Reshaping a nanobody against glucose-specific EIIA

A histidine on a beta strand, with other histidines nearby and a patch of valine, leucine and phenylalanine beside it, marks this binding site on the bacterial PTS system glucose-specific EIIA component. The binder is a nanobody of 112 residues.

Target sequence: MSETLILKAPVSGVVYPLERVPDPVFAQKLVGDGLSVDPTDSCLRAPCAGEVIHVHPASHALTLRTAEGVEVLMHIGIDTVSMKGAGFTPRVKAGDRVETGAPLIDFDLDAVATQAKSLLTQIIITSL

Starting nanobody: EVQLVESGGGLVQAGGSLRLSCVASGITLEQRAMAWYRQPPGNERDWVATIWEDFLFYADSVKGRFTVSRDNAKNTLYLQMNSLEPEDTATYYCWDGQNKIWGQGTLVTVSS

Modelled complex:
Amino acid sequence: MSETLILKAPVSGVVYPLERVPDPVFAQKLVGDGLSVDPTDSCLRAPCAGEVIHVHPASHALTLRTAEGVEVLMHIGIDTVSMKGAGFTPRVKAGDRVETGAPLIDFDLDAVATQAKSLLTQIIITSL
Amino acid sequence: EVQLVESGGGLVQAGGSLRLSCVASGITLEQRAMAWYRQPPGNERDWVATIWEDFLFYADSVKGRFTVSRDNAKNTLYLQMNSLEPEDTATYYCWDGQNKIWGQGTLVTVSS
């Protein structure tokens, strides 16, 4: 019997179906399955306890791994890699251990809304 | 038109290493989600590894032995395969999920 992983929302907002995200990487689940949130606040927080495995150099995305080995990708916005770190401030680095609710990345919600394709923020289980 | 051309397959003894290449044309690989799959004889294609932006993902069966990477200047995707086992015998394909395009495949045979 598989254990259930419970994830808290990593950002406040409205849940949005992954299939409707305007990026085929997410909509077609090329890197895993999950959901998206249309955020109403500007701090991405840990959805569960775990270790930070990788923070993208542009700070718009990171992966977390739970004690059970489940890997969780969180990606702020769509095409936000093109902002090259503008508007993103990481609060963690690879190797850090975090608890549920710990701040991970502060982002400038207005900058993302105006400069990126979308604010939609993805929470993806990438481990299979 | 998008084309993916794999190379580097061959016969190798168990414990050996091979590096596969996938040269892309018609797309730019930088930041793109690209994957390696393999099809063992008589079986369906199995996911092996994905590279996307700076993120690397691996099937459990290859974790620690295989490394996916790319060279943006050469527009080429790589799969470095170490500590090969007979169970790794398969035709290996690179895949562009956005366009749903496969390469032709390259055969890897691992002998005991």

All structures and outcomes here come from a structure prediction model rather than experiments, and real binding may differ. Numbering runs sequentially along each chain and follows no antibody scheme.

At the start, most contacts come from the nanobody's CDR2 loop. Its W52 lies against target V25, F26, V31, L73 and H75, and its E53 hydrogen-bonds to target H60 and H75. Binder D54, F55 and F57 extend the footprint, while A33 in CDR1, framework W47 and Q98 in CDR3 meet target L30, L128 and P24, respectively.

Each trial makes one or more swaps in the reference, the best nanobody so far. Swaps carry forward only when they produce a new reference.

Problem: What does D54T+F55M+F57L do to the starting design?

Solution: It ranks far worse. In the reference, binder D54 touches target H54, H56 and P57, binder F55 spans target H54, H56, A61, L62, T63 and L73, and binder F57 covers target V31 and T126. The variant cannot be placed reliably. Removing two aromatic rings may cost too much packing, but no single swap can be blamed.

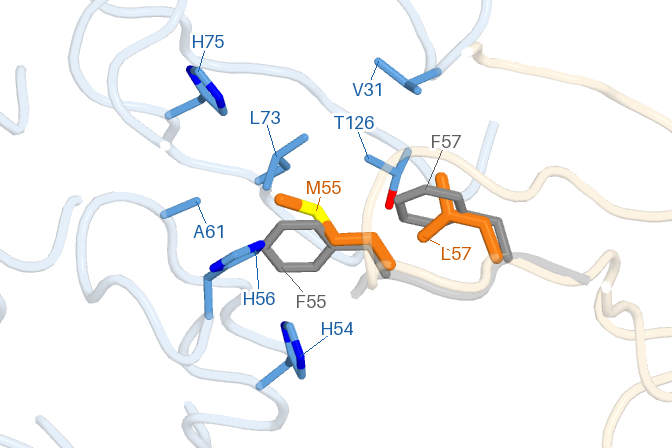
F55M and F57L near target V31, H54, L73 and T126, with old side chains gray, new ones orange and target residues blue. Here and below, any dashes link polar atoms that lie close in one sampled model; the text counts only contacts that most of the models share.

Problem: How does G97I fare in CDR3?

Solution: Predicted affinity is lower. The glycine only grazes target Q28 and L30, whereas isoleucine rests against L30. Meanwhile, binder F55 loses target T63, so the added bulk may disturb the fit elsewhere.

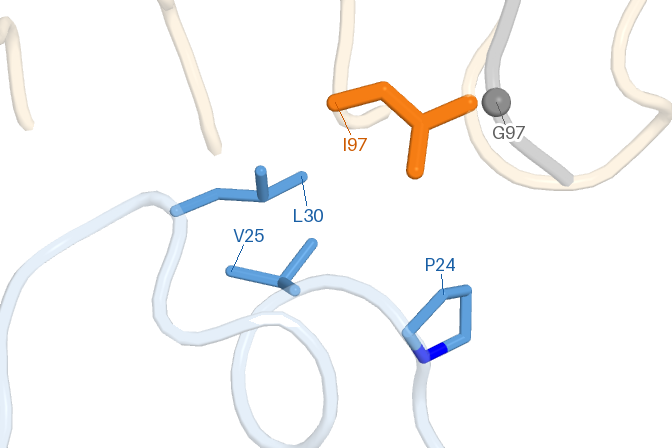
G97I beside target P24, V25 and L30, with the old binder overlaid on the new pose.

Problem: What happens with W52L?

Solution: The swap is predicted to be harmless, ranking about the same, and the reference stands. Leucine keeps target F26 and V31 but gives up V25, L73 and H75. Binder D54 also loses target P57. In possible compensation, binder Q31 gains a hydrogen bond to target H56, and binder E53 packs against target H75.

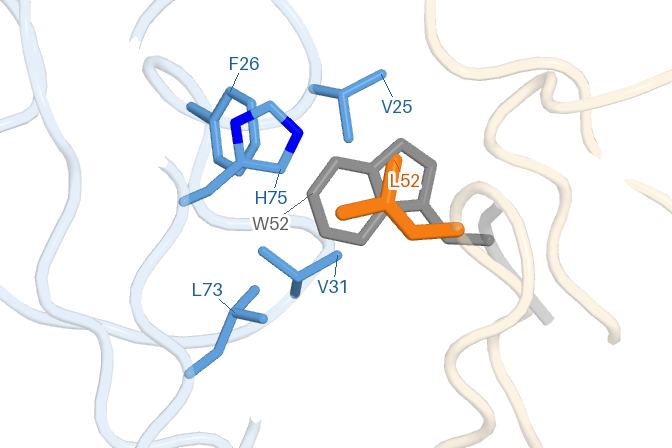
W52L among target V25, F26, V31, L73 and H75.

Problem: Where does D54E+F55G+G97L land?

Solution: It is far less likely to bind, by the model, and has no dependable pose. The swaps lengthen the acid beside target H54 and H56, remove the ring reaching target L73, and add bulk near target L30. The missing ring is a plausible cause, though it is not tested alone.

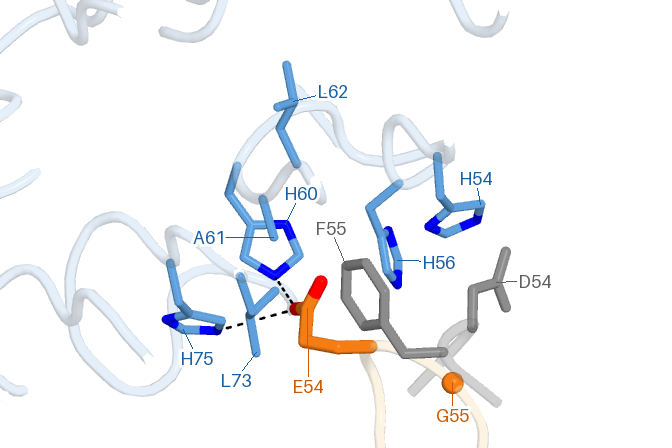
F55G and D54E near target H54, H56, A61 and L73.

Problem: What is the effect of Q98Y?

Solution: It ranks better and becomes the reference. Glutamine touches target P24, and tyrosine keeps that contact while reaching L30. A broad ring probably suits these nonpolar side chains, enough to outweigh binder D54 and F55 losing target P57 and T63, respectively.

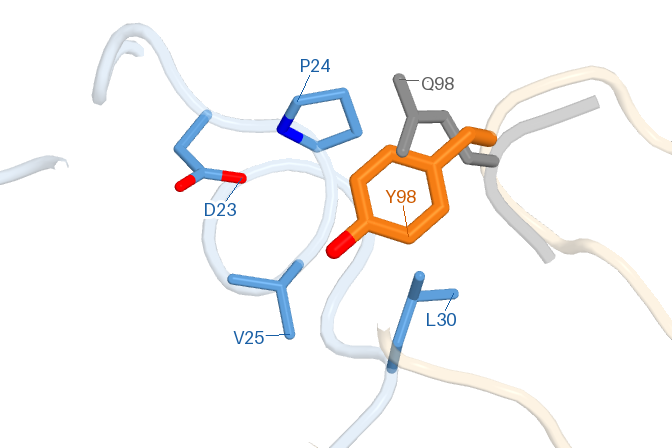
Q98Y beside target D23, P24, V25 and L30.

Problem: How does CDR1 respond to T28I+Q31N?

Solution: Predicted affinity is higher, and both swaps carry forward. Binder position 28 has no stable contact before or after, and the shorter amide at 31 touches target V81 just as glutamine does. The contacts do not explain the gain.

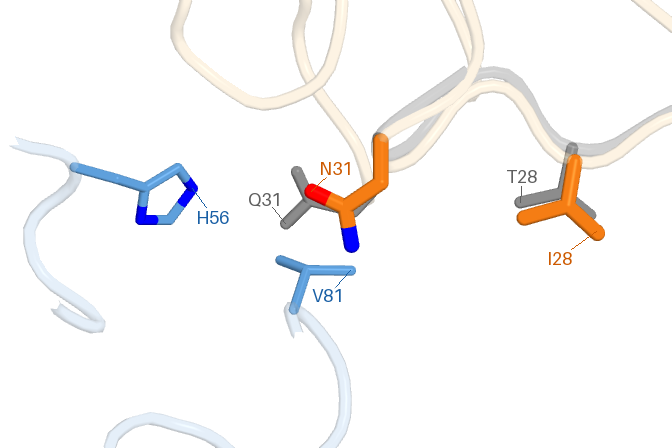
Q31N and T28I, shown with target H56 and V81.

Problem: What comes of introducing two tyrosines with F55Y+G97Y?

Solution: The pair underperforms in silico. Binder Y55 keeps target H54, H56 and L73 but loses A61, while binder Y97 settles against target L30. Binder D54 and F57 lose target H54 and T126, respectively, and binder K100 loses its hydrogen bond to target Q28. Either the extra hydroxyl or the new ring could be shifting the interface.

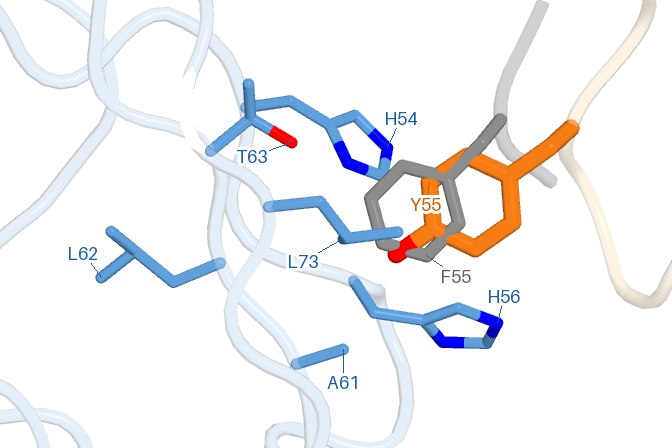
F55Y among target H54, H56, A61 and L73.

Problem: How does F55L+F57P compare with the reference?

Solution: It ranks far worse, and the model finds no convincing placement. The rings that meet target L73 and V31 are both gone, and proline may also distort the binder's backbone.

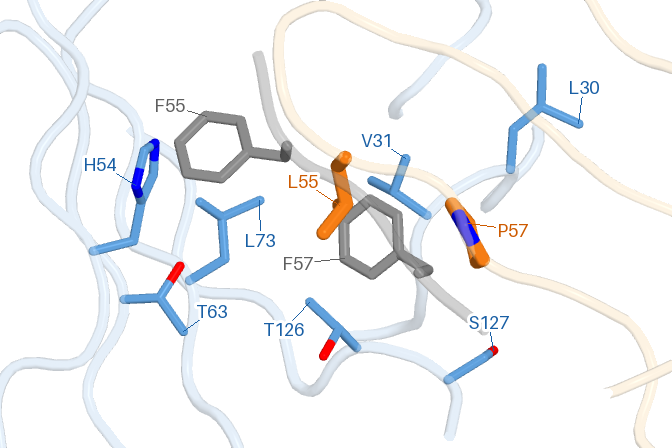
F55L and F57P near target V31, H54, L73 and T126.

Problem: What follows from E53K+F55L?

Solution: Predicted affinity is far lower, with no trustworthy pose. The reference glutamate hydrogen-bonds to target H60 and H75. Lysine reverses its charge and cannot accept such bonds, which may matter, although the simultaneous loss of the binder's F55 ring clouds the cause.

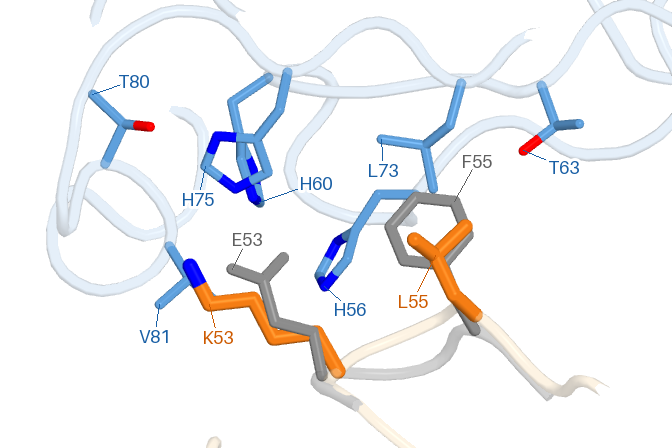
F55L and E53K near target H56, H60, L73 and H75, with the variant overlaid on the earlier pose.

Problem: What does the model make of A33P+W52Y+G97I?

Solution: The trio outperforms the reference in silico and replaces it. Binder P33 touches target V25, as alanine does. Binder Y52 keeps target V25 and F26, gives up V31, L73 and H75, and hydrogen-bonds to D23, a natural partner for a hydroxyl. Binder I97 also meets target V25.

Elsewhere, binder E53 and Y98 gain packing against target H75 and D23, respectively, while binder K100 loses its bond to target Q28. G97I alone is predicted to be harmful in the starting design, so either its effect depends on its neighbors or the other swaps outweigh it.

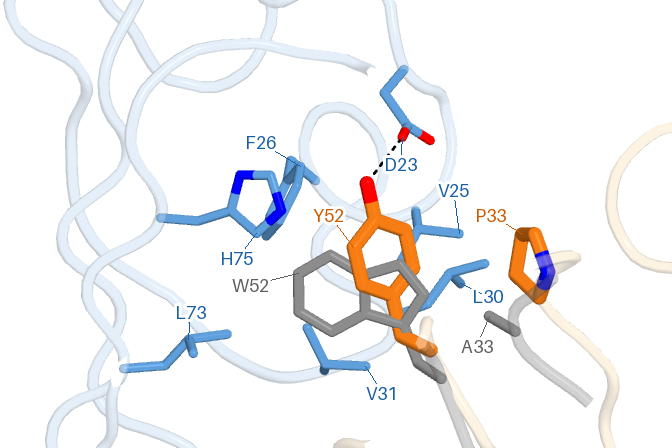
W52Y and A33P beside target D23, V25, F26 and V31.

Problem: How does T50S+F57L perform?

Solution: It is far less likely to bind, by the model. Binder position 50 goes from brushing target V31 to brushing L30, and leucine at 57 still reaches target V31 and T126. These small contact changes leave the large drop unexplained.

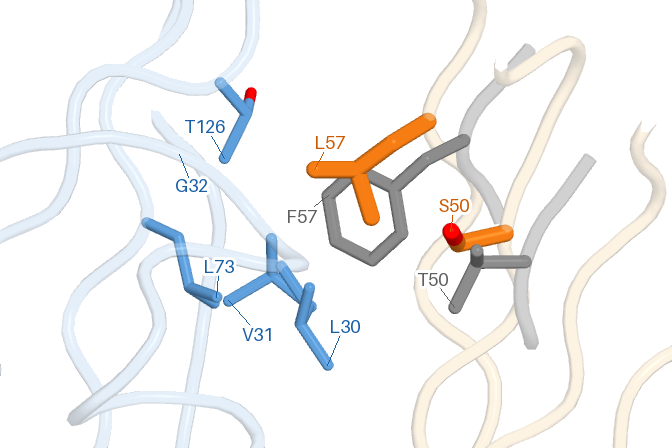
F57L and T50S near target L30, V31 and T126.

Problem: What happens under D54H+F57A+I97W?

Solution: The design ranks far worse and cannot be positioned with confidence. It gives up the aspartate that hydrogen-bonds to target H54 and the ring over target V31 and T126, and it puts a bulky indole where isoleucine meets target V25. Any of these could contribute.

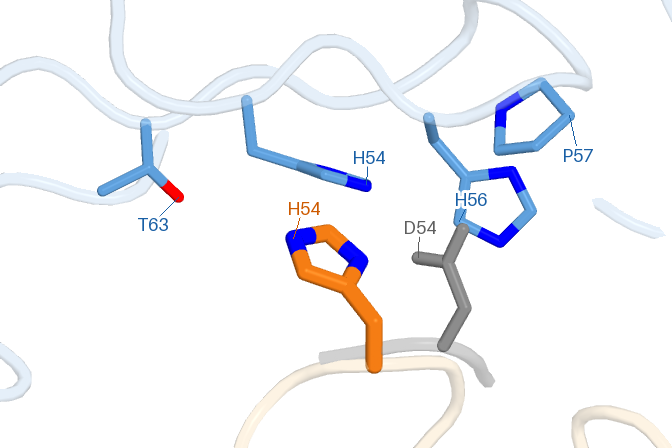
The binder's D54H beside target H54, H56, P57 and T63.

Problem: Where does P33G+T50L rank?

Solution: It ranks better and becomes the reference. Threonine at 50 only skims target V31, whereas leucine packs against both L30 and V31. Glycine at 33 largely releases target V25, and binder I97 gains target P24. Fuller coverage of the hydrophobic patch is a reasonable explanation, but the credit belongs to the pair.

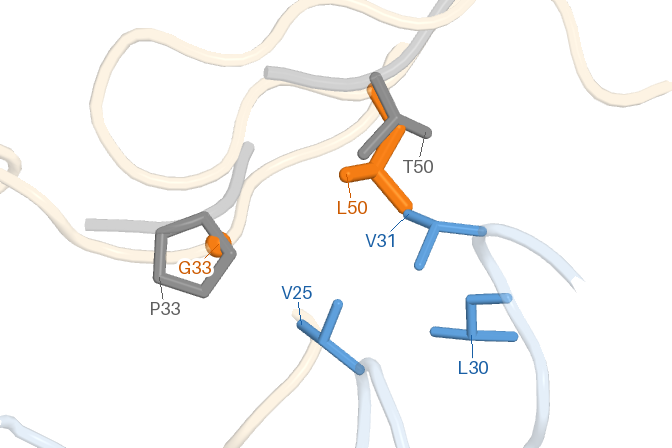
T50L and P33G beside target V25, L30 and V31.

Problem: What does F57V do?

Solution: It is predicted to be very harmful. Valine keeps target V31 but falls short of T126. Binder L50 also loses target V31, and binder Y52 loses its packing against target D23, suggesting that the ring helps seat its neighbors.

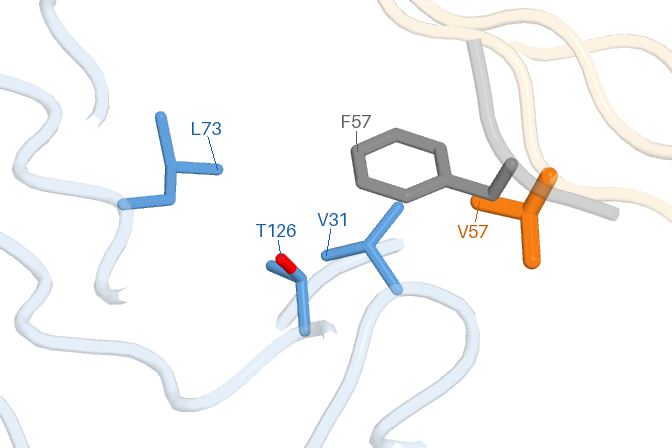
F57V near target V31, L73 and T126.

Problem: How does Y52L fare?

Solution: Predicted affinity is lower. Leucine retains target V25 and F26 but loses H75 and all contact with D23, including the hydrogen bond. Since leucine roughly matches tryptophan in the starting design, tyrosine's advantage plausibly lies more in its hydroxyl than in its size.

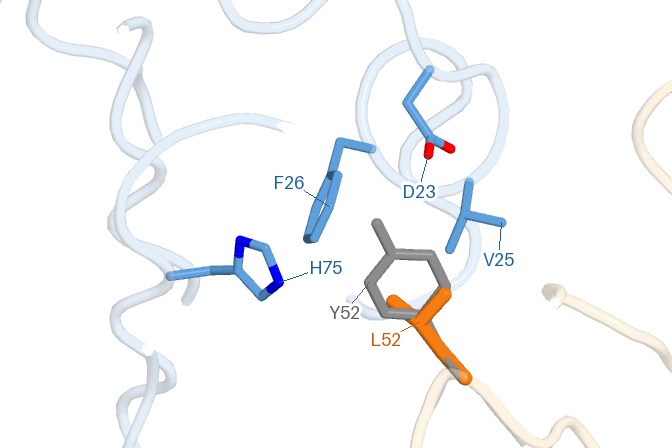
Y52L among target D23, V25, F26 and H75.

Problem: What is the effect of F57L on its own?

Solution: It underperforms in silico. Leucine holds target V31 but loses T126, while binder Y52 and F55 lose packing against target D23 and L62, respectively. The penalty is milder than with valine, perhaps because leucine replaces more of the ring's volume.

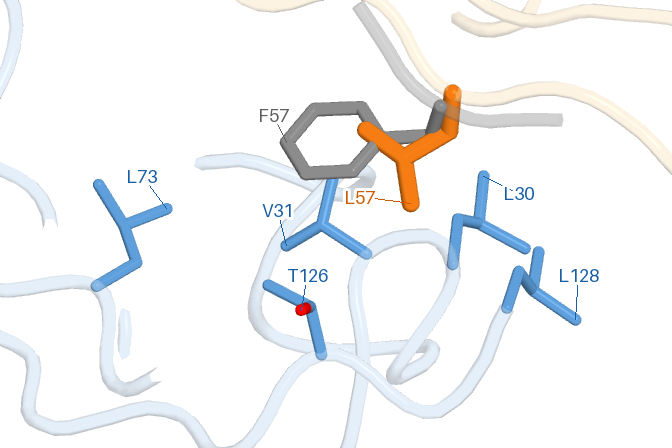
F57L near target V31, L73, T126 and L128.

Problem: How does the interface take E53L?

Solution: The variant is less likely to bind, by the model. Leucine touches target H56 and V81 but cannot make glutamate's hydrogen bonds to H60 and H75. Binder Y52 leaves target D23 and bonds to H75 instead, which apparently does not make up for the missing acid.

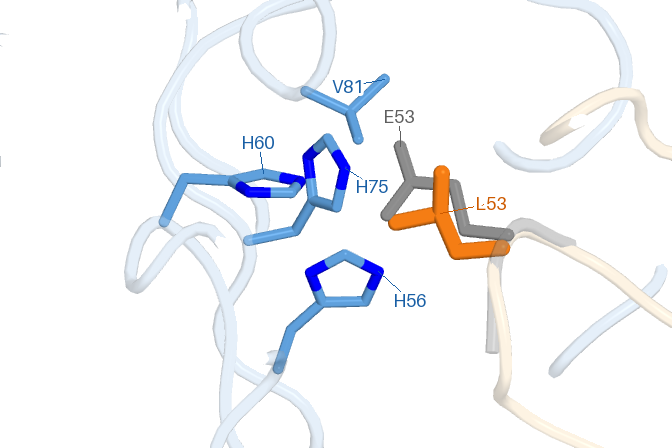
E53L among target H56, H60, H75 and V81.

Problem: What comes of G33S+F55T?

Solution: Predicted affinity is far lower. Serine, like glycine, hardly reaches target V25. Threonine merely grazes target H54, where phenylalanine covers H54, H56, A61, L62 and L73, and binder Y52 loses packing against target D23. The vacated surface is the likelier cause, though the swaps are not separated.

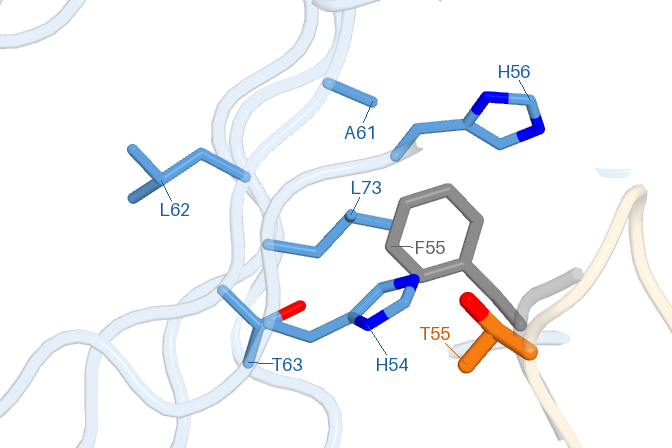
F55T near target H54, H56, A61, L62 and L73.

Problem: How does F55N+I97L compare?

Solution: It ranks far worse. The small, polar asparagine only brushes target T63 and L73, and leucine at 97 keeps target L30 while losing P24 and V25. Binder L50 and Y52 also lose packing against target V31 and D23, respectively. Thinner contact in both loops may account for the drop.

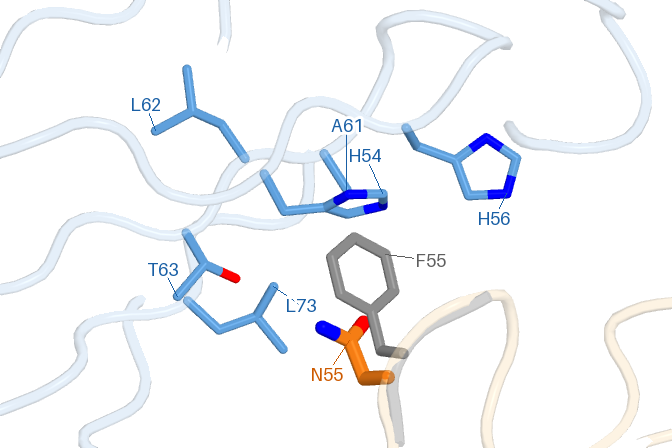
F55N near target H54, H56, T63 and L73.

The best design overall is the reference established by P33G+T50L. Relative to the start, it carries T28I+Q31N+A33G+T50L+W52Y+G97I+Q98Y. It ranks far better than the starting nanobody, and its interface is predicted with confidence.

Final nanobody: EVQLVESGGGLVQAGGSLRLSCVASGIILENRGMAWYRQPPGNERDWVALIYEDFLFYADSVKGRFTVSRDNAKNTLYLQMNSLEPEDTATYYCWDIYNKIWGQGTLVTVSS

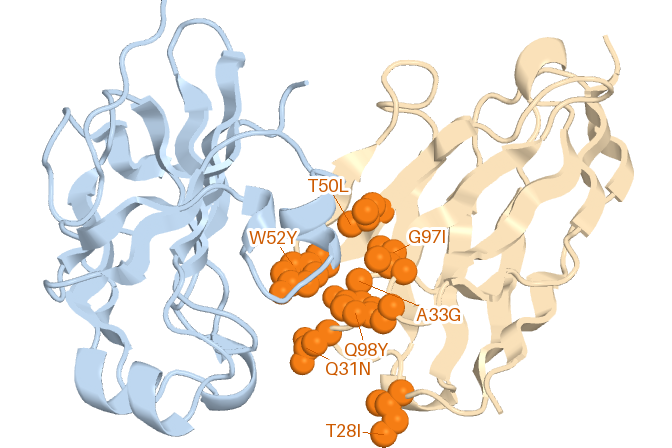
The whole final complex, with the target pale blue, the binder pale orange and side chains that differ from the start as orange spheres.

For this target, the predictions favor a CDR2 that offers acids to the histidines and aromatic rings to the surface beside them. Binder E53 hydrogen-bonds to target H60 and H75. Binder D54 bonds to target H54, although it is never swapped alone. Phenylalanine is preferred at binder 57, over target V31 and T126, and apparently at 55, against target H54, H56, A61, L62 and L73. Every design that replaces F55 ranks worse, though each also carries other swaps.

Around that core, the predictions favor covering the target's stretch from D23 to V31. Tyrosines at binder 52 and 98 combine nonpolar packing with hydrogen bonds to target D23 in the final design. Binder L50 and I97 add hydrophobic contact, though both arrive in combinations, and I97 is not predicted to be helpful by itself.

The changes to avoid, by the model, are smaller aliphatic side chains at binder 57, loss of the phenylalanine at 55, a hydrophobic or positive residue at 53, and leucine in place of the tyrosine at 52.